The starting design is an 89-residue minibinder that lays its β-strands against a 2Fe-2S ferredoxin-type domain-containing protein from Marispirochaeta aestuarii. However believable, the structures and binding effects described here are computed, not measured.

Target sequence: MARLTVQPENRSYPLSATVSLLNTLLRNSHPIQHKCGGKTQCGTCRIRILEGSRFLNPVGENELNRLGQENLAAGLRLACQTFAYGDVSIEIPKD

Starting binder: SIKIGDITITITPVPDQEGNPAYFAVISDKDGNASAALYPAEKHEKISSDLSDLAKKAGDKLSKKEIVKEIKKIFKKYGVEAEDIGFNN

This is the structural model for those sequences.
């Protein structure tokens, strides 16, 4: 079973390929901003990929438009748009 | 990727947990809803064909709700789970 690990807390949760990283965090009561119910339009569900980027779905057009190339290059994704079929380690940026 | 109205489906070849060939599909709309499925490679030809057929039939004749419903029906036909709680919201 793949796992989502959140740093620096070092908390780990079961991760299904069919459940977004946002919903994985919410189902496990891990705090994260998600102002518009997990849609890309608000851009508040930002996470930084620390490890496991190769297991992620490709970046979509909505995600690219919201985050921009610089943020994507820095490893940022929107948790509501991100799915993974392997182990992923993230941090949740403060602002 | 396959476009069906405002729905985009990206399909990526990936290894499953045992290293066998599989496909990772992500279904999304322009409003930021998203859903995903993972299925064995032997199902890909039939799923891909049914999705292509839907894309030809849908055009501008089906609503987004109808298109999403048909996509889920295709995956379910081949025993593939694709969760969609408002595309996981």
């Amino acid at each position: 079973m793949a796992r989502l690990t959140v740093q620096p807390e070092n908390r780990s949760y079961p991760l299904s390929a069919t459940v977004s990283l946002l919903n994985t965090l919410l189902r496990n009561s891990h705090p994260i901003q998600h102002k518009c119910g997990g849609k890309t339009q608000c851009g508040t569900c930002r996470i930084r990929i620390l490890e496991g980027s190769r297991f992620l779905n490709p970046v979509g057009e909505n995600e690219l438009n919201r985050l921009g190339q610089e943020n994507l290059a820095a490893g940022l994704r929107l948790a509501c748009q991100t799915f993974a079929y392997g182990d992923v380690s993230i941090e949740i940026p403060k602002d | 990727s396959i476009k069906i109205g405002d729905i985009t489906i990206t399909i990526t070849p990936v290894p499953d947990q045992e290293g066998n060939p599989a496909y990772f599909a992500v279904i999304s709309d322009k409003d930021g809803n998203a859903s995903a499925a993972l299925y064995p490679a032997e199902k890909h030809e039939k799923i891909s064909s049914d999705l292509s057929d839907l894309a030809k039939k849908a055009g501008d004749k089906l609503s987004k709700k109808e298109i999403v419903k048909e996509i889920k029906k295709i995956f379910k036909k081949y025993g593939v789970e694709a969760e969609d709680i408002g595309f996981n919201n």

Binder Phe24 lies among target Ala17, Asn57, Phe83, Ala84 and Tyr85. Around it, binder Val14 meets target Tyr85, Val26 meets Asn57 and Phe83, Ala34 and Ala36 rest on Phe83, and Leu38 reaches Ala17. Backbone hydrogen bonds link binder Asp29 and Gly32 to target Asn62 and Gln81, respectively, and binder Glu83 forms a salt bridge with target Arg27. Every edit is to the binder, and each mutant is built from the running best, initially this design.

## Mutant 1: a loop glutamine

What does Gln17Asp, a shorter and acidic side chain, do in a binder loop?

Result: Predicted binding is unchanged, and the starting design stays. Gln17 only grazes target Met1 and Ala2, and aspartate finds no lasting partner, so there seems little to lose.

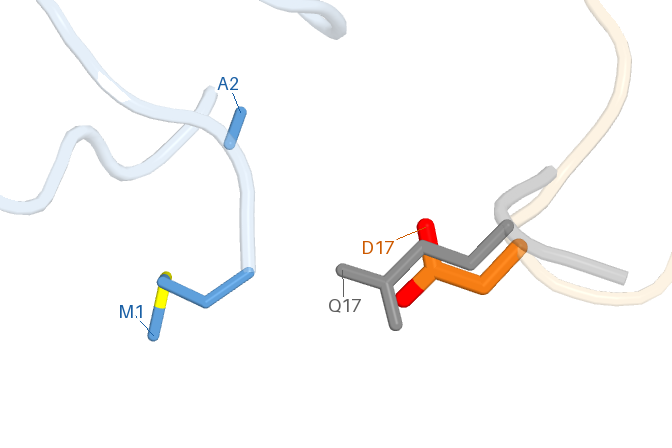
Gln17Asp beside target Met1 and Ala2, with the old side chain gray, the new one orange and target residues blue. The close-ups each come from a single predicted structure, whose polar contacts are dashed; some don't hold up in repeat predictions, and the text doesn't count them.

## Mutant 2: a loop glutamate

How does the design respond to Glu83Ala?

Result: It ranks worse, so glutamate is kept. Alanine cannot form the salt bridge with target Arg27 and makes no stable contact in its place, which probably explains the decline.

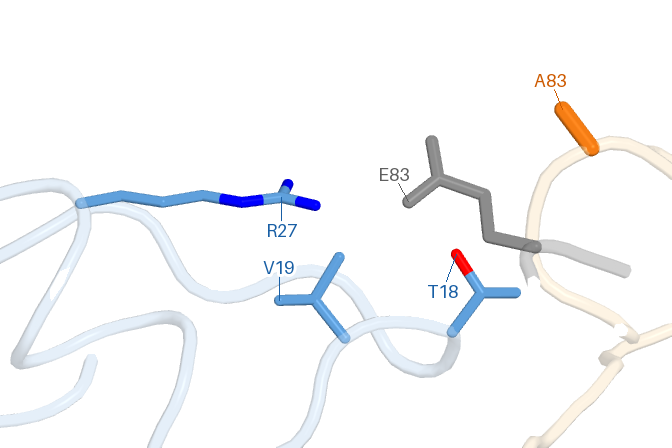
Glu83Ala with target Thr18, Val19 and Arg27.

## Mutant 3: a strand proline

What follows from Pro15Glu in the second strand?

Result: The modelled interface improves, and this becomes the running best. Both residues merely brush target Tyr85, but nearby binder Gln17 now lies against target Phe55 and Gly86 and hydrogen-bonds to the Asp87 backbone. Binder Phe24 loses target Ala17, and Val26 loses Phe83. Proline restricts backbone shape, so removing it may let the adjoining loop settle onto the target.

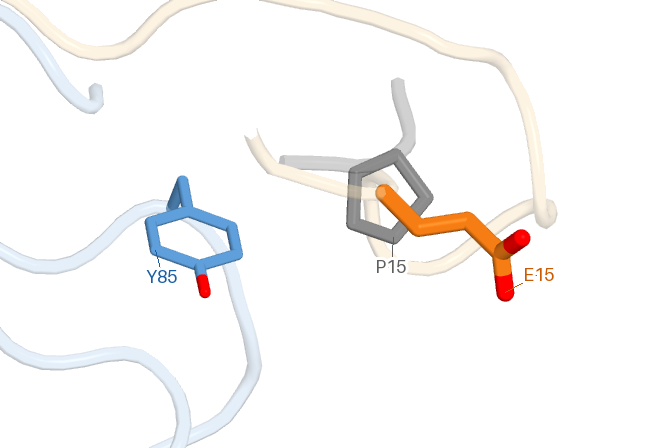
Pro15Glu next to target Tyr85.

## Mutant 4: methionine at 85

Does the more flexible chain of Ile85Met matter in the binder's terminal loop?

Result: The edit is predicted to be neutral and is not kept. Neither side chain holds a contact with the target.

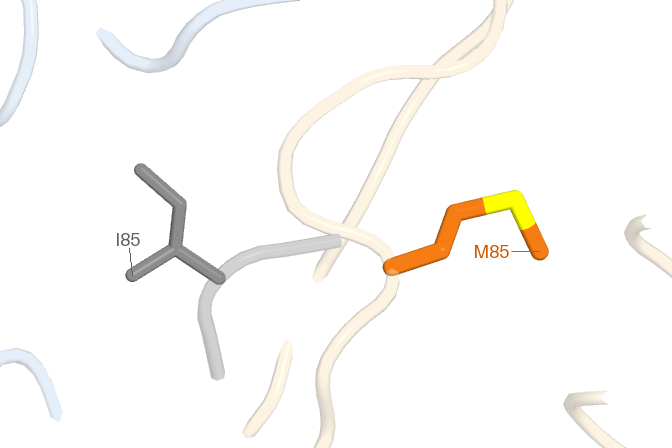
Ile85Met, with the old binder laid onto the new pose and no target residue near enough to draw.

## Mutant 5: leucine at 85

What about Ile85Leu, which moves the side chain's branch point?

Result: It ranks about level, leaving the running best in place. Position 85 still does not engage the target. Binder Gln17 loses some contact with target Asp87, at no evident cost.

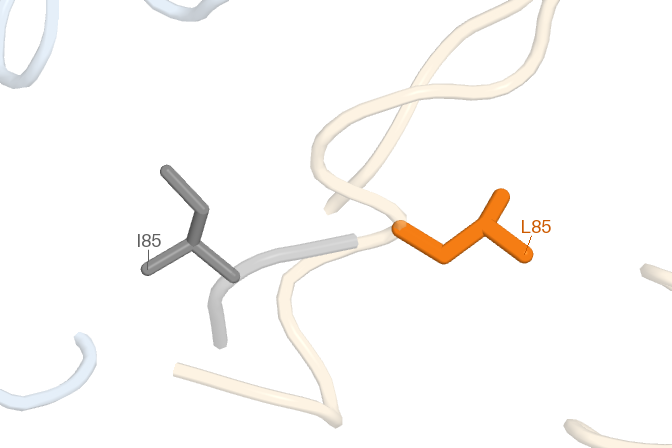
Ile85Leu, with the old binder overlaid on the new pose and no target residue within drawing range.

## Mutant 6: tryptophan at 38

How does Leu38Trp fare in the fourth strand?

Result: Predicted binding is greatly reduced, and leucine stays. In the running best, Leu38 touches target Ala17 and Tyr85; tryptophan retains only Tyr85. Binder Gln17 also loses its packing and hydrogen bonds with target Asp87, suggesting that the bulky ring disturbs how the binder sits.

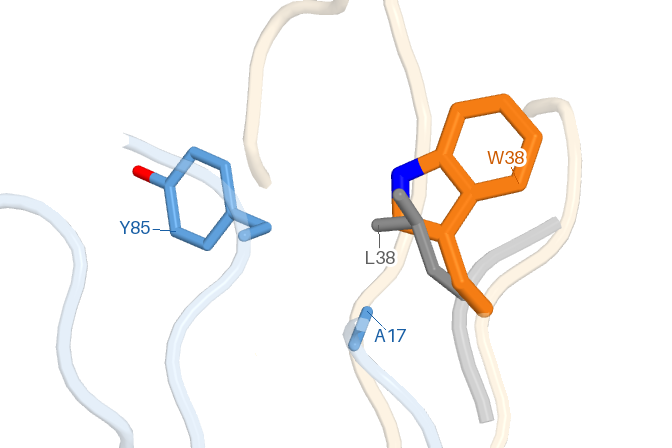
Leu38Trp with target Ala17 and Tyr85.

## Mutant 7: a ring at 27

What does Ile27Phe do in the third strand?

Result: The ranking hardly moves, and the edit is set aside. Neither residue has a lasting target contact. Side chains alternate faces along a strand, so with binder Val26 facing the target, position 27 probably points away.

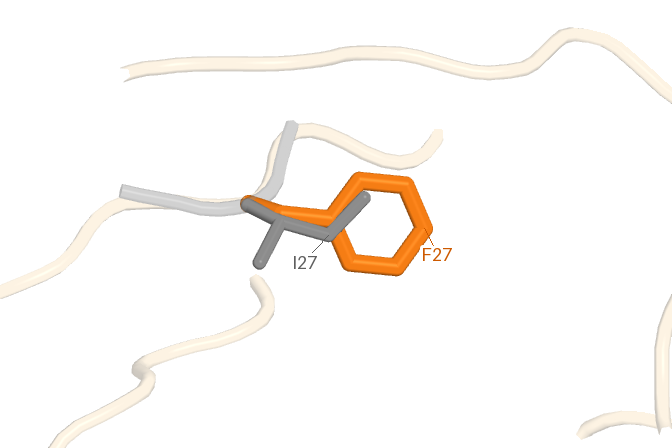
Ile27Phe, with no target residue close enough to show.

## Mutant 8: a shift toward negative charge

What is the effect of Gln17Glu + Asn33Asp + Lys61Asn + Glu83Asp?

Result: The modelled interface deteriorates sharply, and the set is dropped. Binder Glu17 keeps the hydrogen bond to the backbone of target Asp87 but brings a negative charge close to that acidic residue. Binder Asp33 gains a salt bridge with target Lys39, while positions 61 and 83 have no stable contact before or after. Repulsion at 17 is a plausible cause, though these edits are not separated.

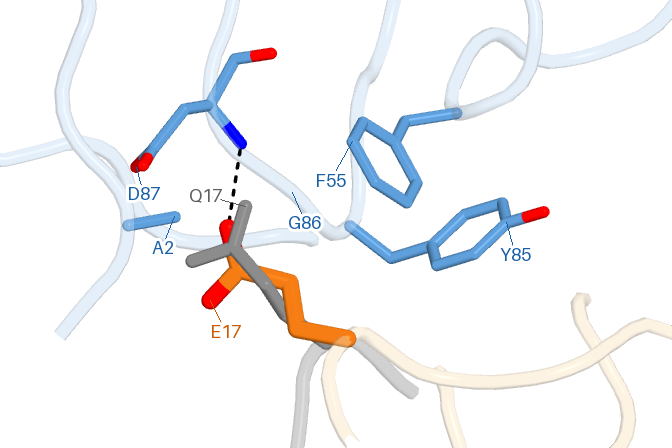
Gln17Glu among target Phe55, Tyr85, Gly86 and Asp87.

## Mutant 9: loop charges

How does Glu18Asp + Glu81Lys + Glu83Lys + Ile85Leu compare?

Result: Predicted binding is essentially unchanged, so none is adopted. Of these binder positions, only Glu81 even skims the target, at Thr18. That touch disappears, as does the packing of binder Gln17 against target Asp87. Binder Glu83 has no persistent salt bridge in the running best, which may be why reversing its charge is tolerated here.

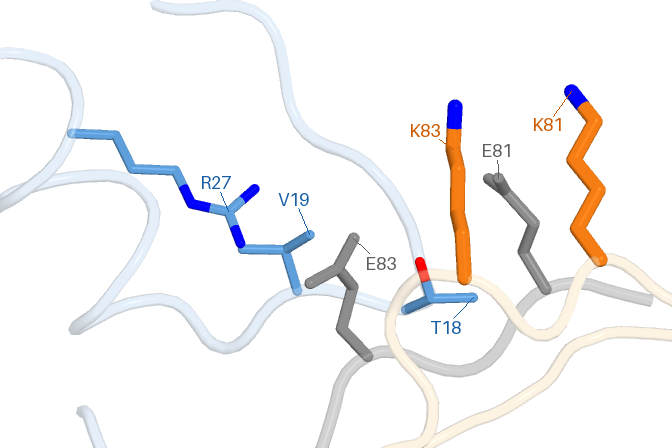
Glu81Lys + Glu83Lys with target Thr18, Val19 and Arg27.

## Mutant 10: phenylalanine at 38

What happens with Leu38Phe?

Result: This edit is predicted to be neutral, and leucine remains. Phenylalanine preserves contact with target Ala17 and Tyr85, so a single ring apparently fits. Elsewhere, binder Asn89 gains a backbone hydrogen bond to target Asn23, while binder Gln17 loses part of its contact with Asp87.

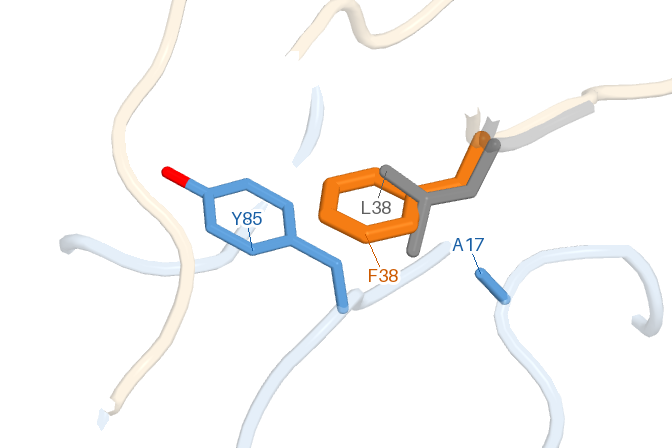
Leu38Phe with target Ala17 and Tyr85.

## Mutant 11: asparagine at 38

And Leu38Asn, a polar residue of roughly leucine's shape?

Result: It ranks far worse and is discarded. Asparagine keeps target Tyr85 but not Ala17. An amide is costly to shield from water without hydrogen-bond partners, so this site likely prefers a hydrophobic side chain, provided it is smaller than tryptophan.

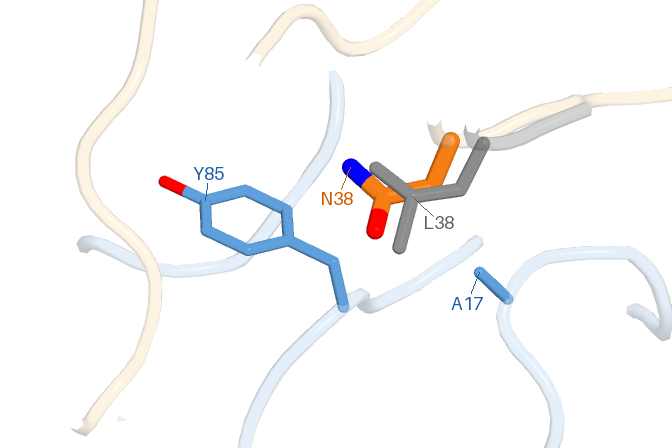
Leu38Asn with target Ala17 and Tyr85.

## Mutant 12: a ring at 36

What does Ala36Phe do opposite target Phe83?

Result: It is predicted to be strongly deleterious, so alanine stays. The alanine methyl sits directly against target Phe83, whereas the mutant cannot be placed reliably on the target. A lack of room is a reasonable inference, but there are no trustworthy new contacts to confirm it.

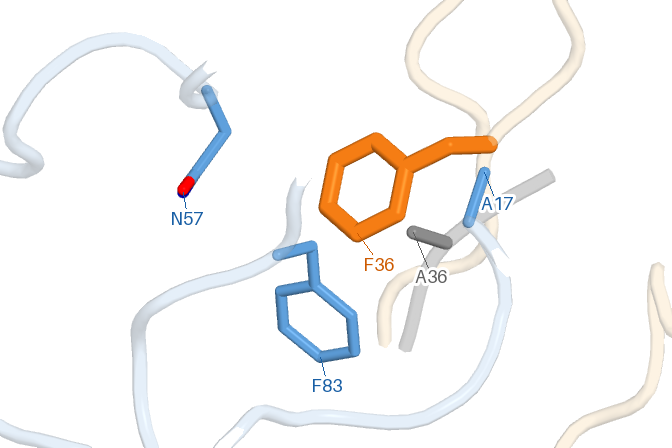
Ala36Phe with target Ala17, Asn57 and Phe83.

## Mutant 13: isoleucine at 24

How does Phe24Ile, in the middle of the binding face, turn out?

Result: The edit is predicted to boost binding and joins the running best. Phenylalanine touches target Asn57, Phe83, Ala84 and Tyr85; isoleucine keeps only Tyr85. Binder Thr12 now reaches target Pro58, although binder Gln17 gives up a hydrogen bond to Asp87. The smaller, β-branched residue suits a strand and may let the surrounding sheet fit better.

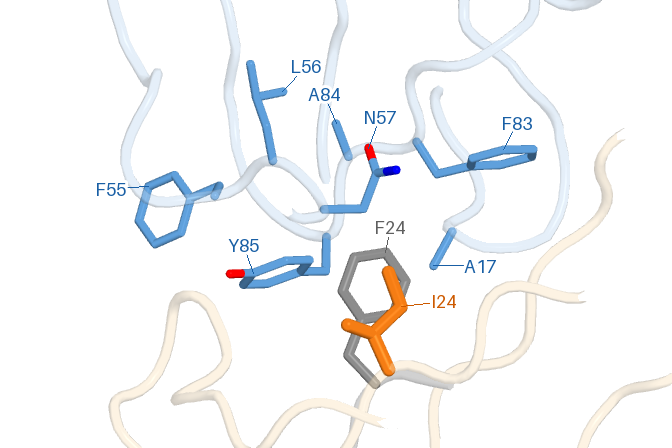
Phe24Ile among target Asn57, Phe83, Ala84 and Tyr85.

## Mutant 14: strands, helix and loop

What comes of Val26Thr + Ser35Ala + Tyr78His + Ile85Met?

Result: Predicted binding is improved, and all four edits are carried forward. Binder Thr26 only skims target Asn57 and Pro58, where valine rested against Asn57. Binder Ala35 keeps serine's light touch on target Phe83 but not Thr18, which Met85 now grazes; position 78, in a helix, remains out of contact. Binder Leu38 loses target Ala17, and Asp84 loses Thr18. These contacts do not explain the gain, and no single edit can claim it.

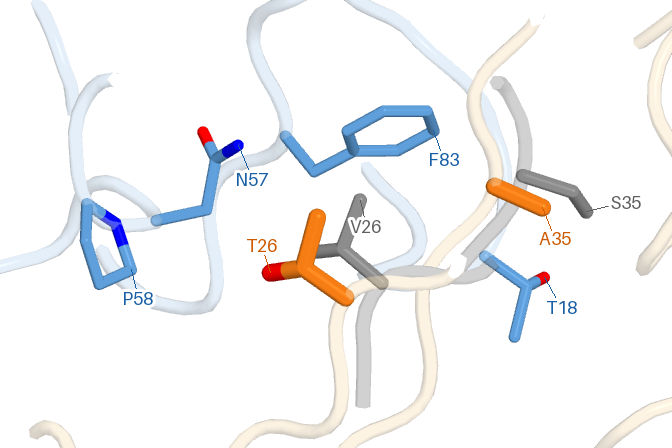
Val26Thr + Ser35Ala with target Thr18, Asn57, Pro58 and Phe83.

## Mutant 15: phenylalanine at 24

In this new setting, what does the reversal Ile24Phe do?

Result: The mutant ranks worse, and isoleucine is retained. Ile24 here contacts target Asn57 and Tyr85. The ring adds Phe83 and Ala84, and binder Leu38 regains target Ala17, but binder Thr12 parts from target Pro58. Touching more residues evidently need not mean a better overall fit.

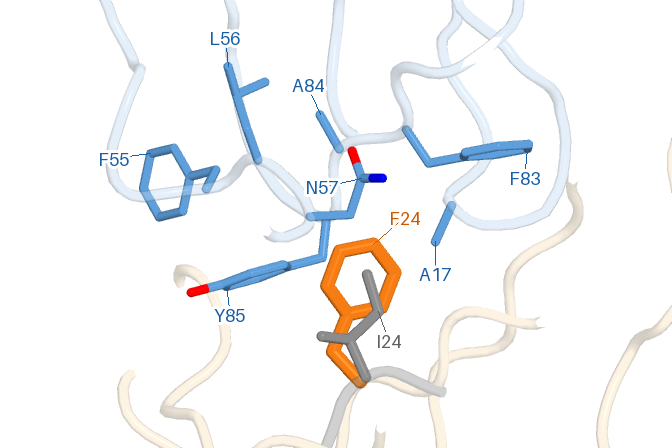
Ile24Phe among target Asn57, Phe83, Ala84 and Tyr85.

## Mutant 16: larger side chains

How does Ile24Arg + Asp31Leu + Ala36Leu + Ala37Met perform?

Result: The combination is predicted to diminish binding and is not kept. Binder Arg24 trades target Asn57 for Pro58, Leu36 extends beyond target Phe83 to Ala17, Asn57 and Tyr85, Met37 settles on target Thr18, and position 31 remains peripheral. Despite new hydrogen bonds elsewhere, binder Thr12 loses target Pro58 and Asp29 loses its backbone bond to Asn62. Added bulk may prop the sheet away, though no one edit can be blamed.

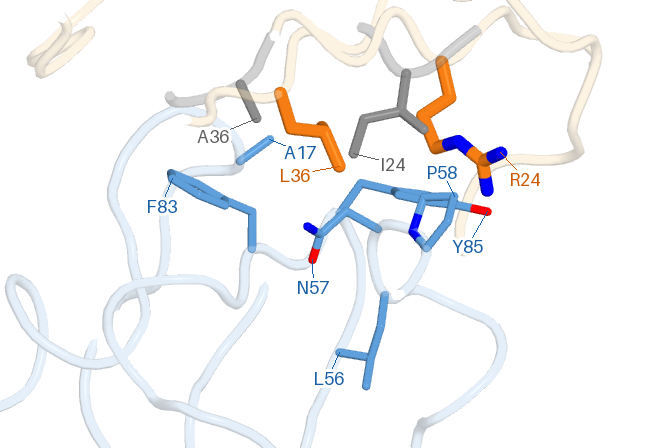
Ala36Leu + Ile24Arg with target Ala17, Asn57, Pro58, Phe83 and Tyr85.

## Mutant 17: earlier residues and an acid

What does Ile24Phe + Ala35Ser + Ala37Glu + Met85Leu bring?

Result: The modelled interface deteriorates, and the running best stands. Binder Phe24 again adds target Phe83 and Ala84 while Thr12 loses Pro58. Binder Ser35 and Glu37 make only glancing contacts, and Leu85 has no stable one. The pattern resembles Ile24Phe alone, but the other edits may contribute.

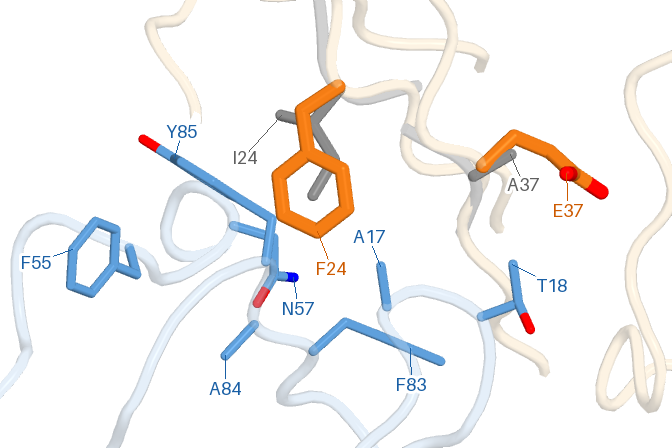
Ile24Phe + Ala37Glu with target Thr18, Asn57, Phe83, Ala84 and Tyr85.

## Mutant 18: glutamate at 37

What does Ala37Glu do by itself in the fourth strand?

Result: Predicted binding is reduced, so alanine stays. Alanine lightly touches target Ala17 and Thr18, and glutamate only Thr18. Binder Asp84 loses target Val19, yet other contacts appear, including the salt bridge from binder Glu83 to target Arg27. The contacts offer no clear explanation; an unpaired charge beside the interface may be costly.

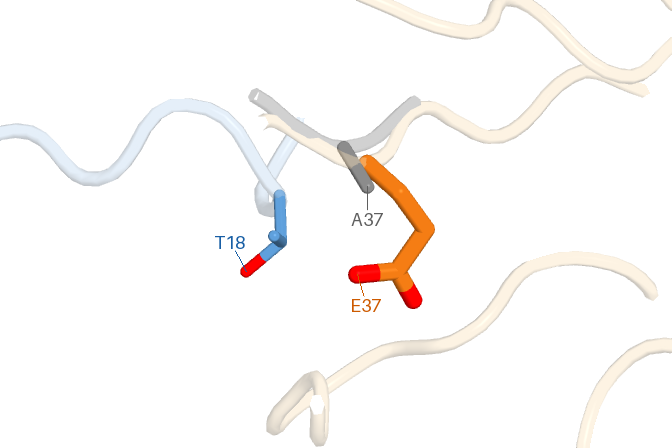
Ala37Glu beside target Thr18.

## What the predictions favor

The best design overall is mutant 14, which ranks far better than the start and carries Pro15Glu + Phe24Ile + Val26Thr + Ser35Ala + Tyr78His + Ile85Met.

Final binder: SIKIGDITITITPVEDQEGNPAYIATISDKDGNAAAALYPAEKHEKISSDLSDLAKKAGDKLSKKEIVKEIKKIFKKHGVEAEDMGFNN

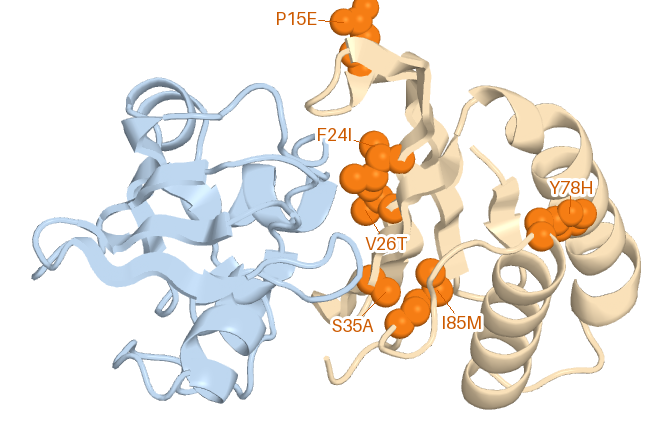
The whole final complex, with the target pale blue, the binder pale orange and side chains that differ from the start as orange spheres.

The predictions favor a compact, largely hydrophobic sheet face over target Phe83 and Tyr85. Small binder residues, Ala34 and Ala36, cover Phe83, while Val14, Ile24 and Leu38 gather around Tyr85. Isoleucine is preferred to phenylalanine at binder position 24, where it also meets target Asn57 and goes together with contact between binder Thr12 and target Pro58. Position 38 accepts leucine or phenylalanine.

Polar contacts surround this patch. With glutamate replacing proline at binder position 15, neutral Gln17 lies against target Phe55, Gly86 and Asp87 and bonds to the Asp87 backbone. Binder Asp29, Gly32 and Asn89 make backbone hydrogen bonds with target Asn62, Gln81 and Asn23, respectively, and binder Asp84 pairs with target Arg27, although no mutant tests those four positions.

The predictions argue most strongly against phenylalanine at binder position 36 and tryptophan or asparagine at 38, and also against glutamate at 37. Less certainly, because the evidence comes from combined edits, they disfavor added bulk across the sheet face and an acid at 17 once that loop lies beside target Asp87.